Designing a minibinder for a lasso peptide biosynthesis B2 protein

The surface this binder covers is a largely hydrophobic stretch of strands and loops, bordered by helices, on the lasso peptide biosynthesis B2 protein from Actinomycetes. All structures and outcomes here are model predictions, not experimental results.

Target sequence: MSSPIYMEHRAQLSLSERWSARLAVAAAYFIVKLKPTLLVRVLRLSVVEQGQADYTEVERIRTSVNSVSPRCAGNGCLQRSVAVMLIARFRKIPLTWKSGFRIKPFVAHAWVELNGQPVGENIDLSNFFVSLSVGDKS

Starting binder, 73 residues: MESKEEKKYKKKAKKKLKKLYKKIKKKAKKDPSEVTEDEFKDFFIQLDYIYENGVEFDVEEMIEDVKEIMAQQ

This is the structural model for those sequences.
Amino acid sequence: MSSPIYMEHRAQLSLSERWSARLAVAAAYFIVKLKPTLLVRVLRLSVVEQGQADYTEVERIRTSVNSVSPRCAGNGCLQRSVAVMLIARFRKIPLTWKSGFRIKPFVAHAWVELNGQPVGENIDLSNFFVSLSVGDKS
Amino acid sequence: MESKEEKKYKKKAKKKLKKLYKKIKKKAKKDPSEVTEDEFKDFFIQLDYIYENGVEFDVEEMIEDVKEIMAQQ
Repeated sequence: MSSPIYMEHRAQLSLSERWSARLAVAAAYFIVKLKPTLLVRVLRLSVVEQGQADYTEVERIRTSVNSVSPRCAGNGCLQRSVAVMLIARFRKIPLTWKSGFRIKPFVAHAWVELNGQPVGENIDLSNFFVSLSVGDKS
Repeated sequence: MESKEEKKYKKKAKKKLKKLYKKIKKKAKKDPSEVTEDEFKDFFIQLDYIYENGVEFDVEEMIEDVKEIMAQQ
């Protein structure tokens, strides 16, 4: 006898979370079009030096961005990661922003880390060359 | 399936990456330390745009060259 399969009900986003995500996604849309020097400067200004958060909180932020933006849910990893950094700034969550790539095959990606742990990424990032890093705790 | 505008955007994205790469190579040929952090950032961020927009372009040699130049910093 197999056990019943249970589906967890996904928590709905609050109005505040949806609104915050929409604003962050809209801002990120313009920010990712800036010269890379300015893009990196905006990311550095979004860095929080002190604070505490758990992985689930950051995962929820990432989910909120994906829920309001099909681009961010799909191939728009740069816009997604910037939007997450903006929300994290307002929530006083210390994240690191990273960009990197792999060659065989070529994959480029941008993501956020909480205490060195990539948040919500479905791909193995251990073989990526990290080309840019903002907000490192060293 | 691609619109005319999408094909034009992809061509422009490739041209921009090539331009960034050539600038790095030209400076590095003279003196690798002359390549600025901003020039590396420009190239790496453009790689994200290339990938995100599904632009098919053989970037592996460019990436290896730029990585090697960075290592000479």

The binder's second helix sets F44, I45 and L47 against target residues including L39, F101 and L132, while its third helix covers the target's I103, F106 and F129. Each design mutates the parent sequence, meaning the best binder so far.

Problem. We are deciding whether to order A71Q. Does it bind better or worse than the starting sequence?

Solution. Better; predicted binding improves. The alanine, in the third helix, has no steady contact, whereas glutamine grazes target F129. Binder M70 also settles against F129, while binder K67 leaves target F101, so the benefit may be partly indirect. We keep A71Q.

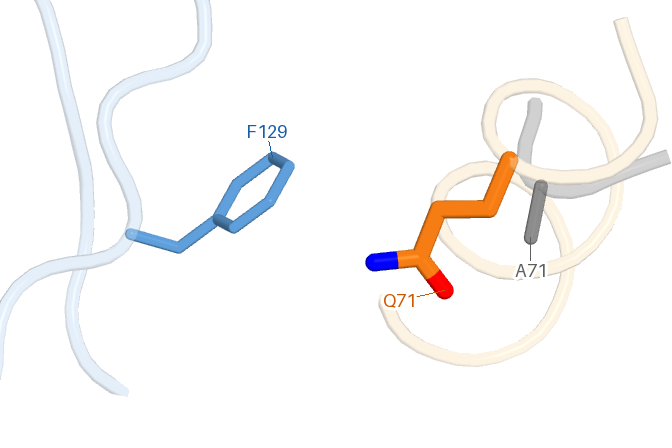
A71Q beside target F129, with the old side chain gray, the new one orange and the target blue. Here and below, any dashes link polar atoms that lie close in one sampled model; the discussion ignores those that don't recur across predictions.

Problem. What is the net effect of D48E/I63P?

Solution. A large predicted loss, with no reliable placement of the binder. In the parent sequence, D48 hydrogen-bonds to target S99, and I63 rests on target F101, I103 and F106. Proline probably distorts the third helix, though its effect cannot be separated from the glutamate's.

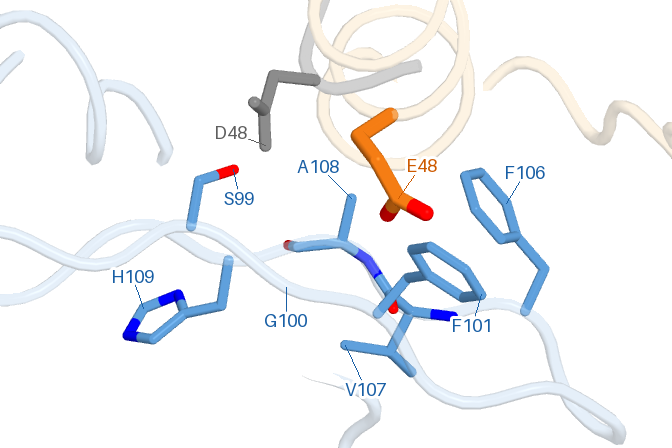
D48E overlaid on the parent pose, near target S99, F101 and H109.

Problem. Would Y51A/K67Y disrupt binding?

Solution. Yes, severely: the model finds no convincing complex. Alanine removes a ring lying across target F106, V107 and A108, while tyrosine replaces a flexible lysine beside target F129. Either change could be responsible.

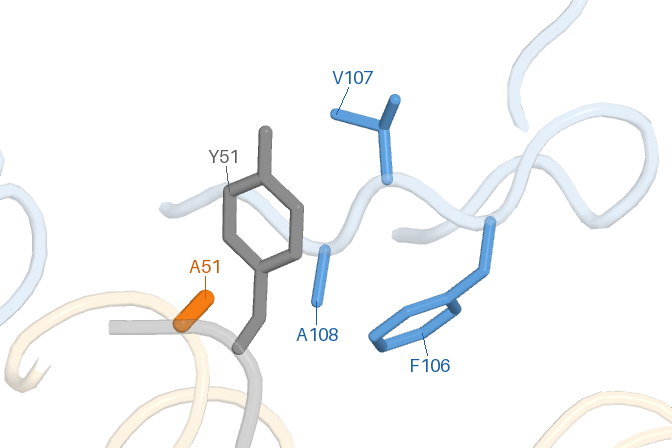
Y51A with target F106, V107 and A108.

Problem. A colleague thinks E52I binds more poorly than the parent sequence. Is that so?

Solution. Yes, far more poorly in the prediction, which settles on no clear arrangement. Binder E52 forms a salt bridge with target R71 and hydrogen-bonds to the backbone of target C77 and L78. A carboxylate suits such a site at the start of a helix, and isoleucine can supply neither interaction.

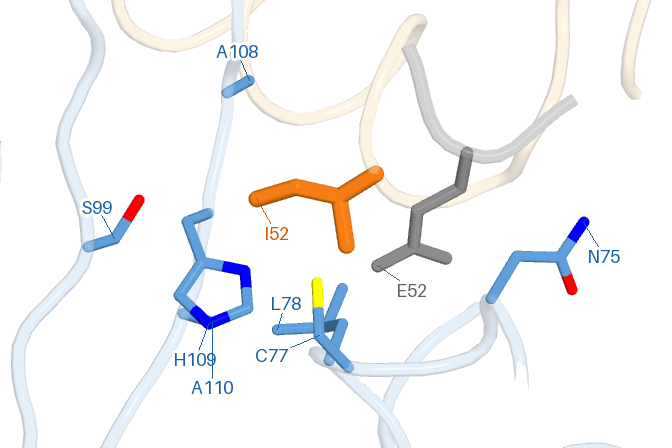
E52I near target N75, C77 and L78.

Problem. Suppose we order Y51A/E52D. Should we expect better or worse binding?

Solution. Worse; predicted binding drops. Binder A51 touches only target A108. Binder D52 keeps the backbone hydrogen bonds but loses the salt bridge to target R71, which now bonds to binder N53. Shorter reach and reduced packing may both contribute.

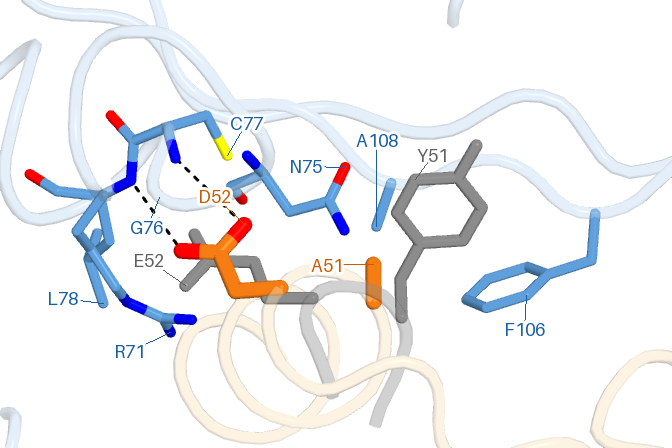
Y51A/E52D among target R71, C77, L78, F106 and A108.

Problem. On balance, what does I45V/M70E do?

Solution. It brings a large loss in computed binding. Valine still meets target P36 and L39 but misses L132, and glutamate gives up methionine's contact with target F129. New contacts, including a salt bridge from binder D38 to target R41, apparently cannot repay the lost hydrophobic packing.

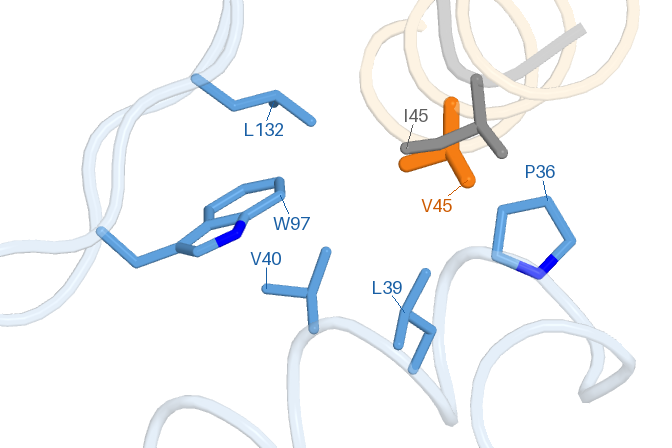
I45V with target P36, L39 and L132.

Problem. Does I63L disturb binding?

Solution. No, it enhances modelled binding. Leucine meets the same target residues as isoleucine, F101, I103 and F106, and binder E60 gains contact with target K104. Perhaps the different branching fits this hydrophobic patch better, or leucine's preference for helices helps. I63L joins the parent sequence.

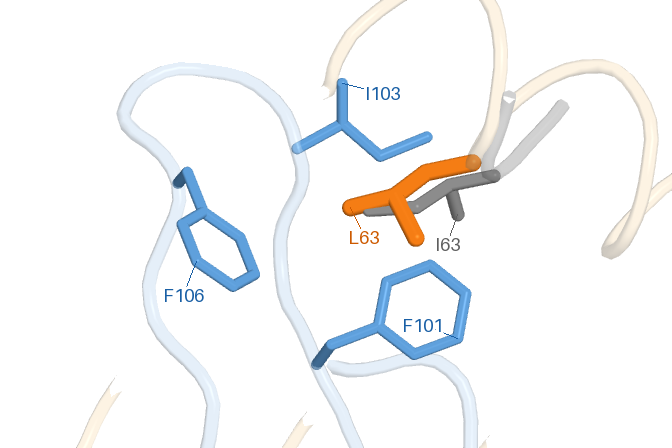
I63L with target F101, I103 and F106.

Problem. Is it true, as a colleague suggests, that N53Q/K67M weakens binding?

Solution. Yes, predicted binding falls sharply, leaving no trustworthy pose. Binder N53 only brushes target R71, and binder K67 lies against target F129. These modest contacts do not explain so large an effect.

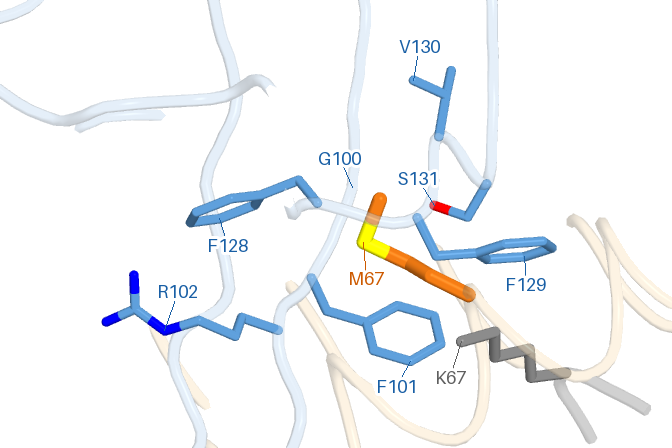
K67M overlaid on the parent pose, near target F101, F129 and S131.

Problem. What net change follows from D42R/Y51F?

Solution. Essentially none is predicted. Phenylalanine preserves the contacts with target F106, V107 and A108, suggesting that the tyrosine hydroxyl is dispensable. Arginine leans on target P36, which aspartate only skims. The parent sequence stays.

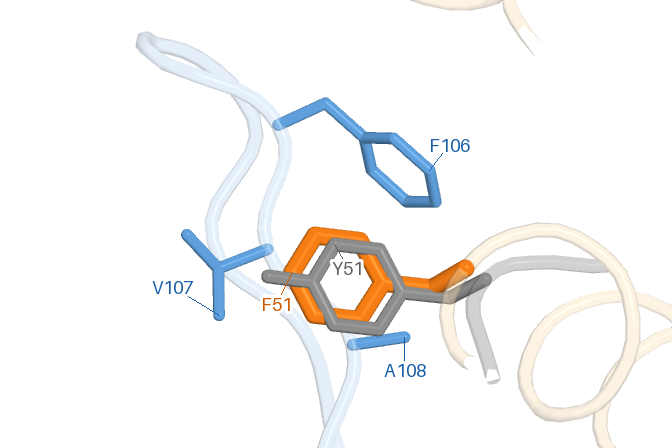
Y51F with target F106, V107 and A108.

Problem. Would L47W interfere with binding?

Solution. Yes, badly in the model, which can no longer place the binder with confidence. Binder L47 nestles against target F101 and F106. Tryptophan is also hydrophobic, but is probably too bulky for that space.

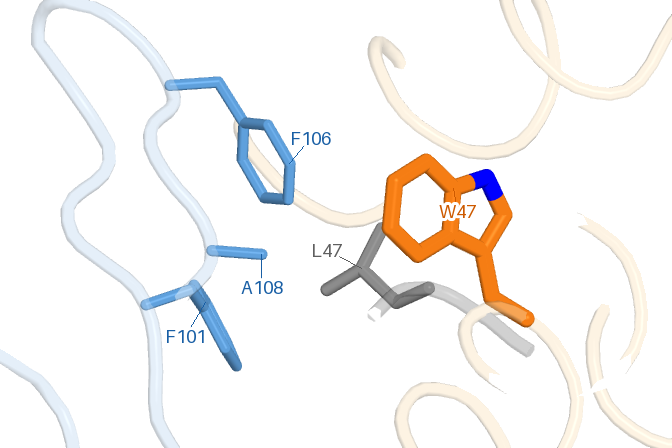
L47W with target F101, F106 and A108.

Problem. A colleague expects L47Y/M70Y to bind less well. Do you agree?

Solution. The prediction does, by a wide margin, and yields no dependable complex. Rings replace both the leucine against target F101 and F106 and the methionine against target F129 and S131. Crowding at binder position 47 would fit the tryptophan result, but M70Y may share the blame.

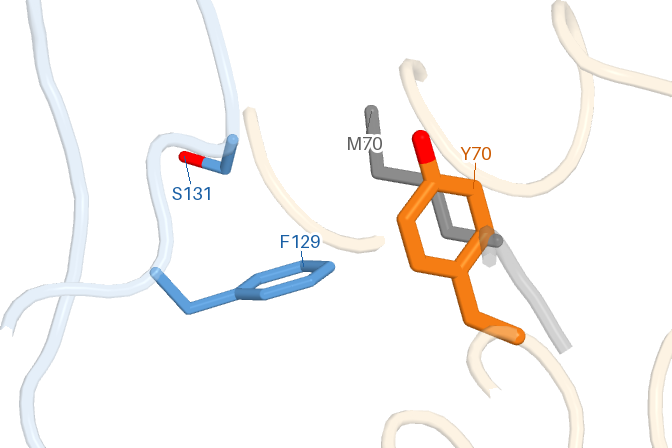
M70Y with target F129 and S131.

Problem. Before ordering E60D, would you bet on better or worse binding?

Solution. Far worse, according to the model, with no well-defined pose. Binder E60 lies along target I103 and K104 and forms a salt bridge with the latter. Aspartate keeps the charge but may lack the reach, and it is less comfortable in a helix.

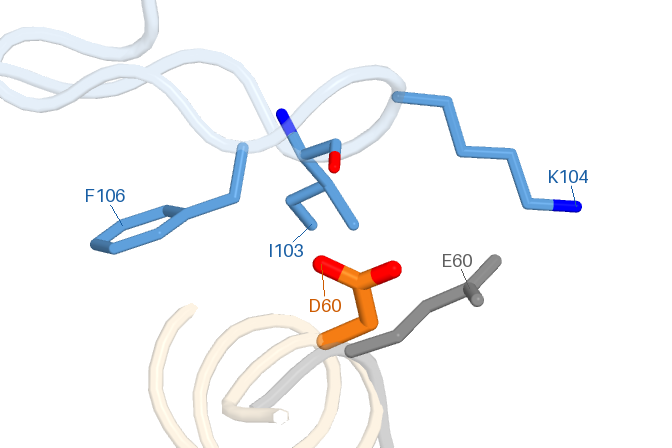
E60D overlaid on the parent pose, near target I103, K104 and F106.

Problem. Taken together, what effect does K41A/Y51S have?

Solution. A net gain in predicted binding. Serine loses target V107 but still touches F106 and A108, and adds a hydrogen bond to the A108 backbone, which an alanine side chain cannot make. Binder L47 now reaches that target residue too. At binder position 41, packing against target V40 gives way to glancing contacts with P36, V40 and L132. The new hydrogen bond is a plausible cause, but neither mutation is tested alone. We keep both.

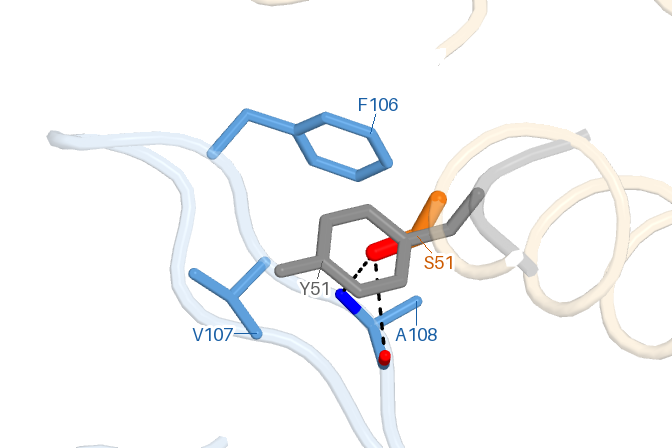
Y51S with target F106, V107 and A108.

Problem. Would binding suffer with D48I/Y49K?

Solution. No, it is predicted to strengthen. Isoleucine gives up aspartate's hydrogen bonds to target S99 and the H109 backbone, and simply rests against L78 and S99. Where tyrosine only grazes target L78, lysine lies against it and hydrogen-bonds to the target's V32 backbone. Avoiding a partly buried charge at position 48 may help, as may the lysine's contacts. Both mutations carry forward.

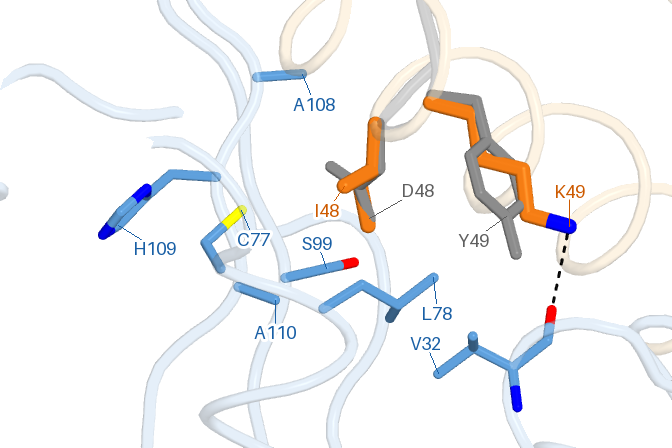
D48I/Y49K among target V32, L78, S99 and H109.

Problem. Our colleague suspects that G54K/E64K binds more weakly. Does it?

Solution. No, computed binding is comparable. Binder K54, in a loop, just reaches target N75, while binder K64 touches target I103 more lightly than glutamate does. Both positions seem peripheral, and the parent sequence is unchanged.

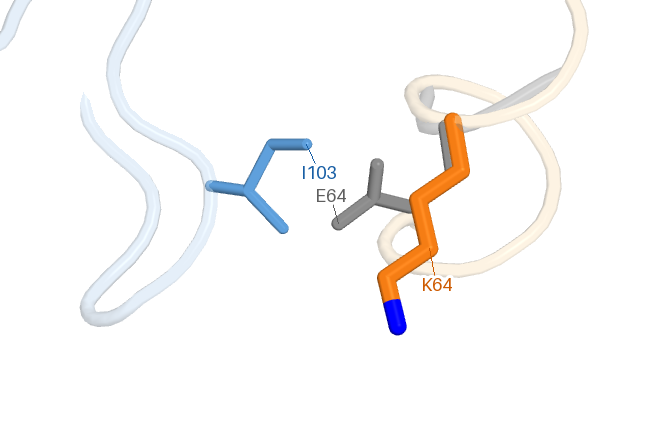
E64K beside target I103.

Problem. If we order F44L/E52L, are we likely to get stronger or weaker binding?

Solution. Weaker; modelled binding drops. Binder L44 retains contact with target F101, S131 and L132. Binder L52, however, touches only target C77, losing the salt bridge and backbone hydrogen bonds, and binder I45 slips off target L78. The missing carboxylate is the likelier cause, given E52I, though F44L may contribute.

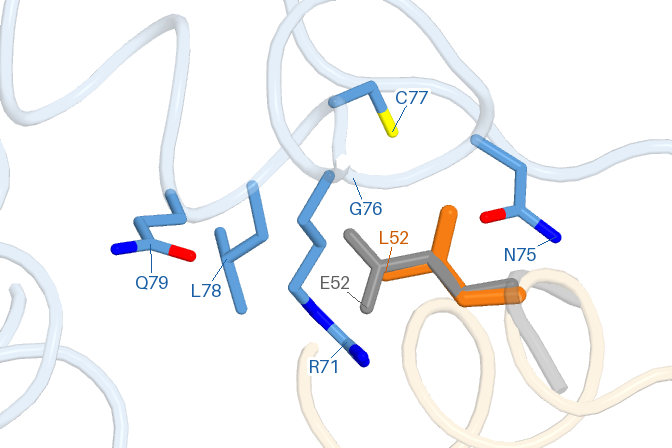
E52L with target R71, G76, C77 and L78.

The best design combines K41A/D48I/Y49K/Y51S/I63L/A71Q. It has a confidently modelled interface and is predicted to bind far better than the starting sequence.

Final sequence: MESKEEKKYKKKAKKKLKKLYKKIKKKAKKDPSEVTEDEFADFFIQLIKISENGVEFDVEEMLEDVKEIMQQQ

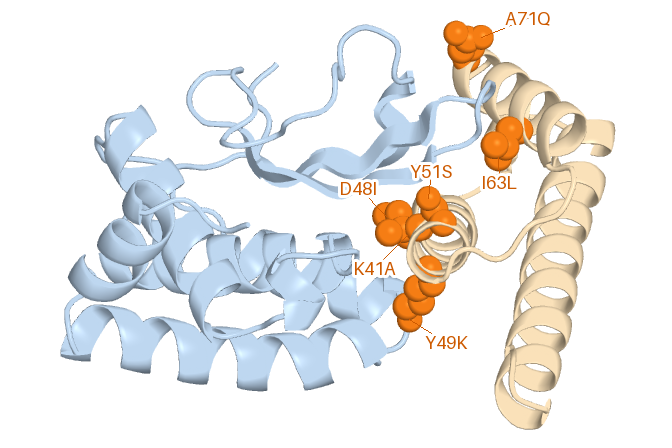
The final complex, with the target pale blue, the binder pale orange and the mutated side chains as orange spheres.

What, then, does this target want? The predictions favor a hydrophobic core of binder F44, I45, L47 and L63 across target L39, F101, I103, F106 and L132, with binder M70 and Q71 against target F129. Around it they favor glutamate at binder positions 52 and 60, long enough to reach target R71 and K104. They also favor two pairs in the binder: a small, hydrogen-bonding S51 together with A41, and a nonpolar I48 together with K49.

They disfavor shortening E60, making position 52 hydrophobic and placing large rings at 47. Proline at 63, valine at 45 and replacements of K67 or M70 also deserve caution, although each is seen only alongside another mutation.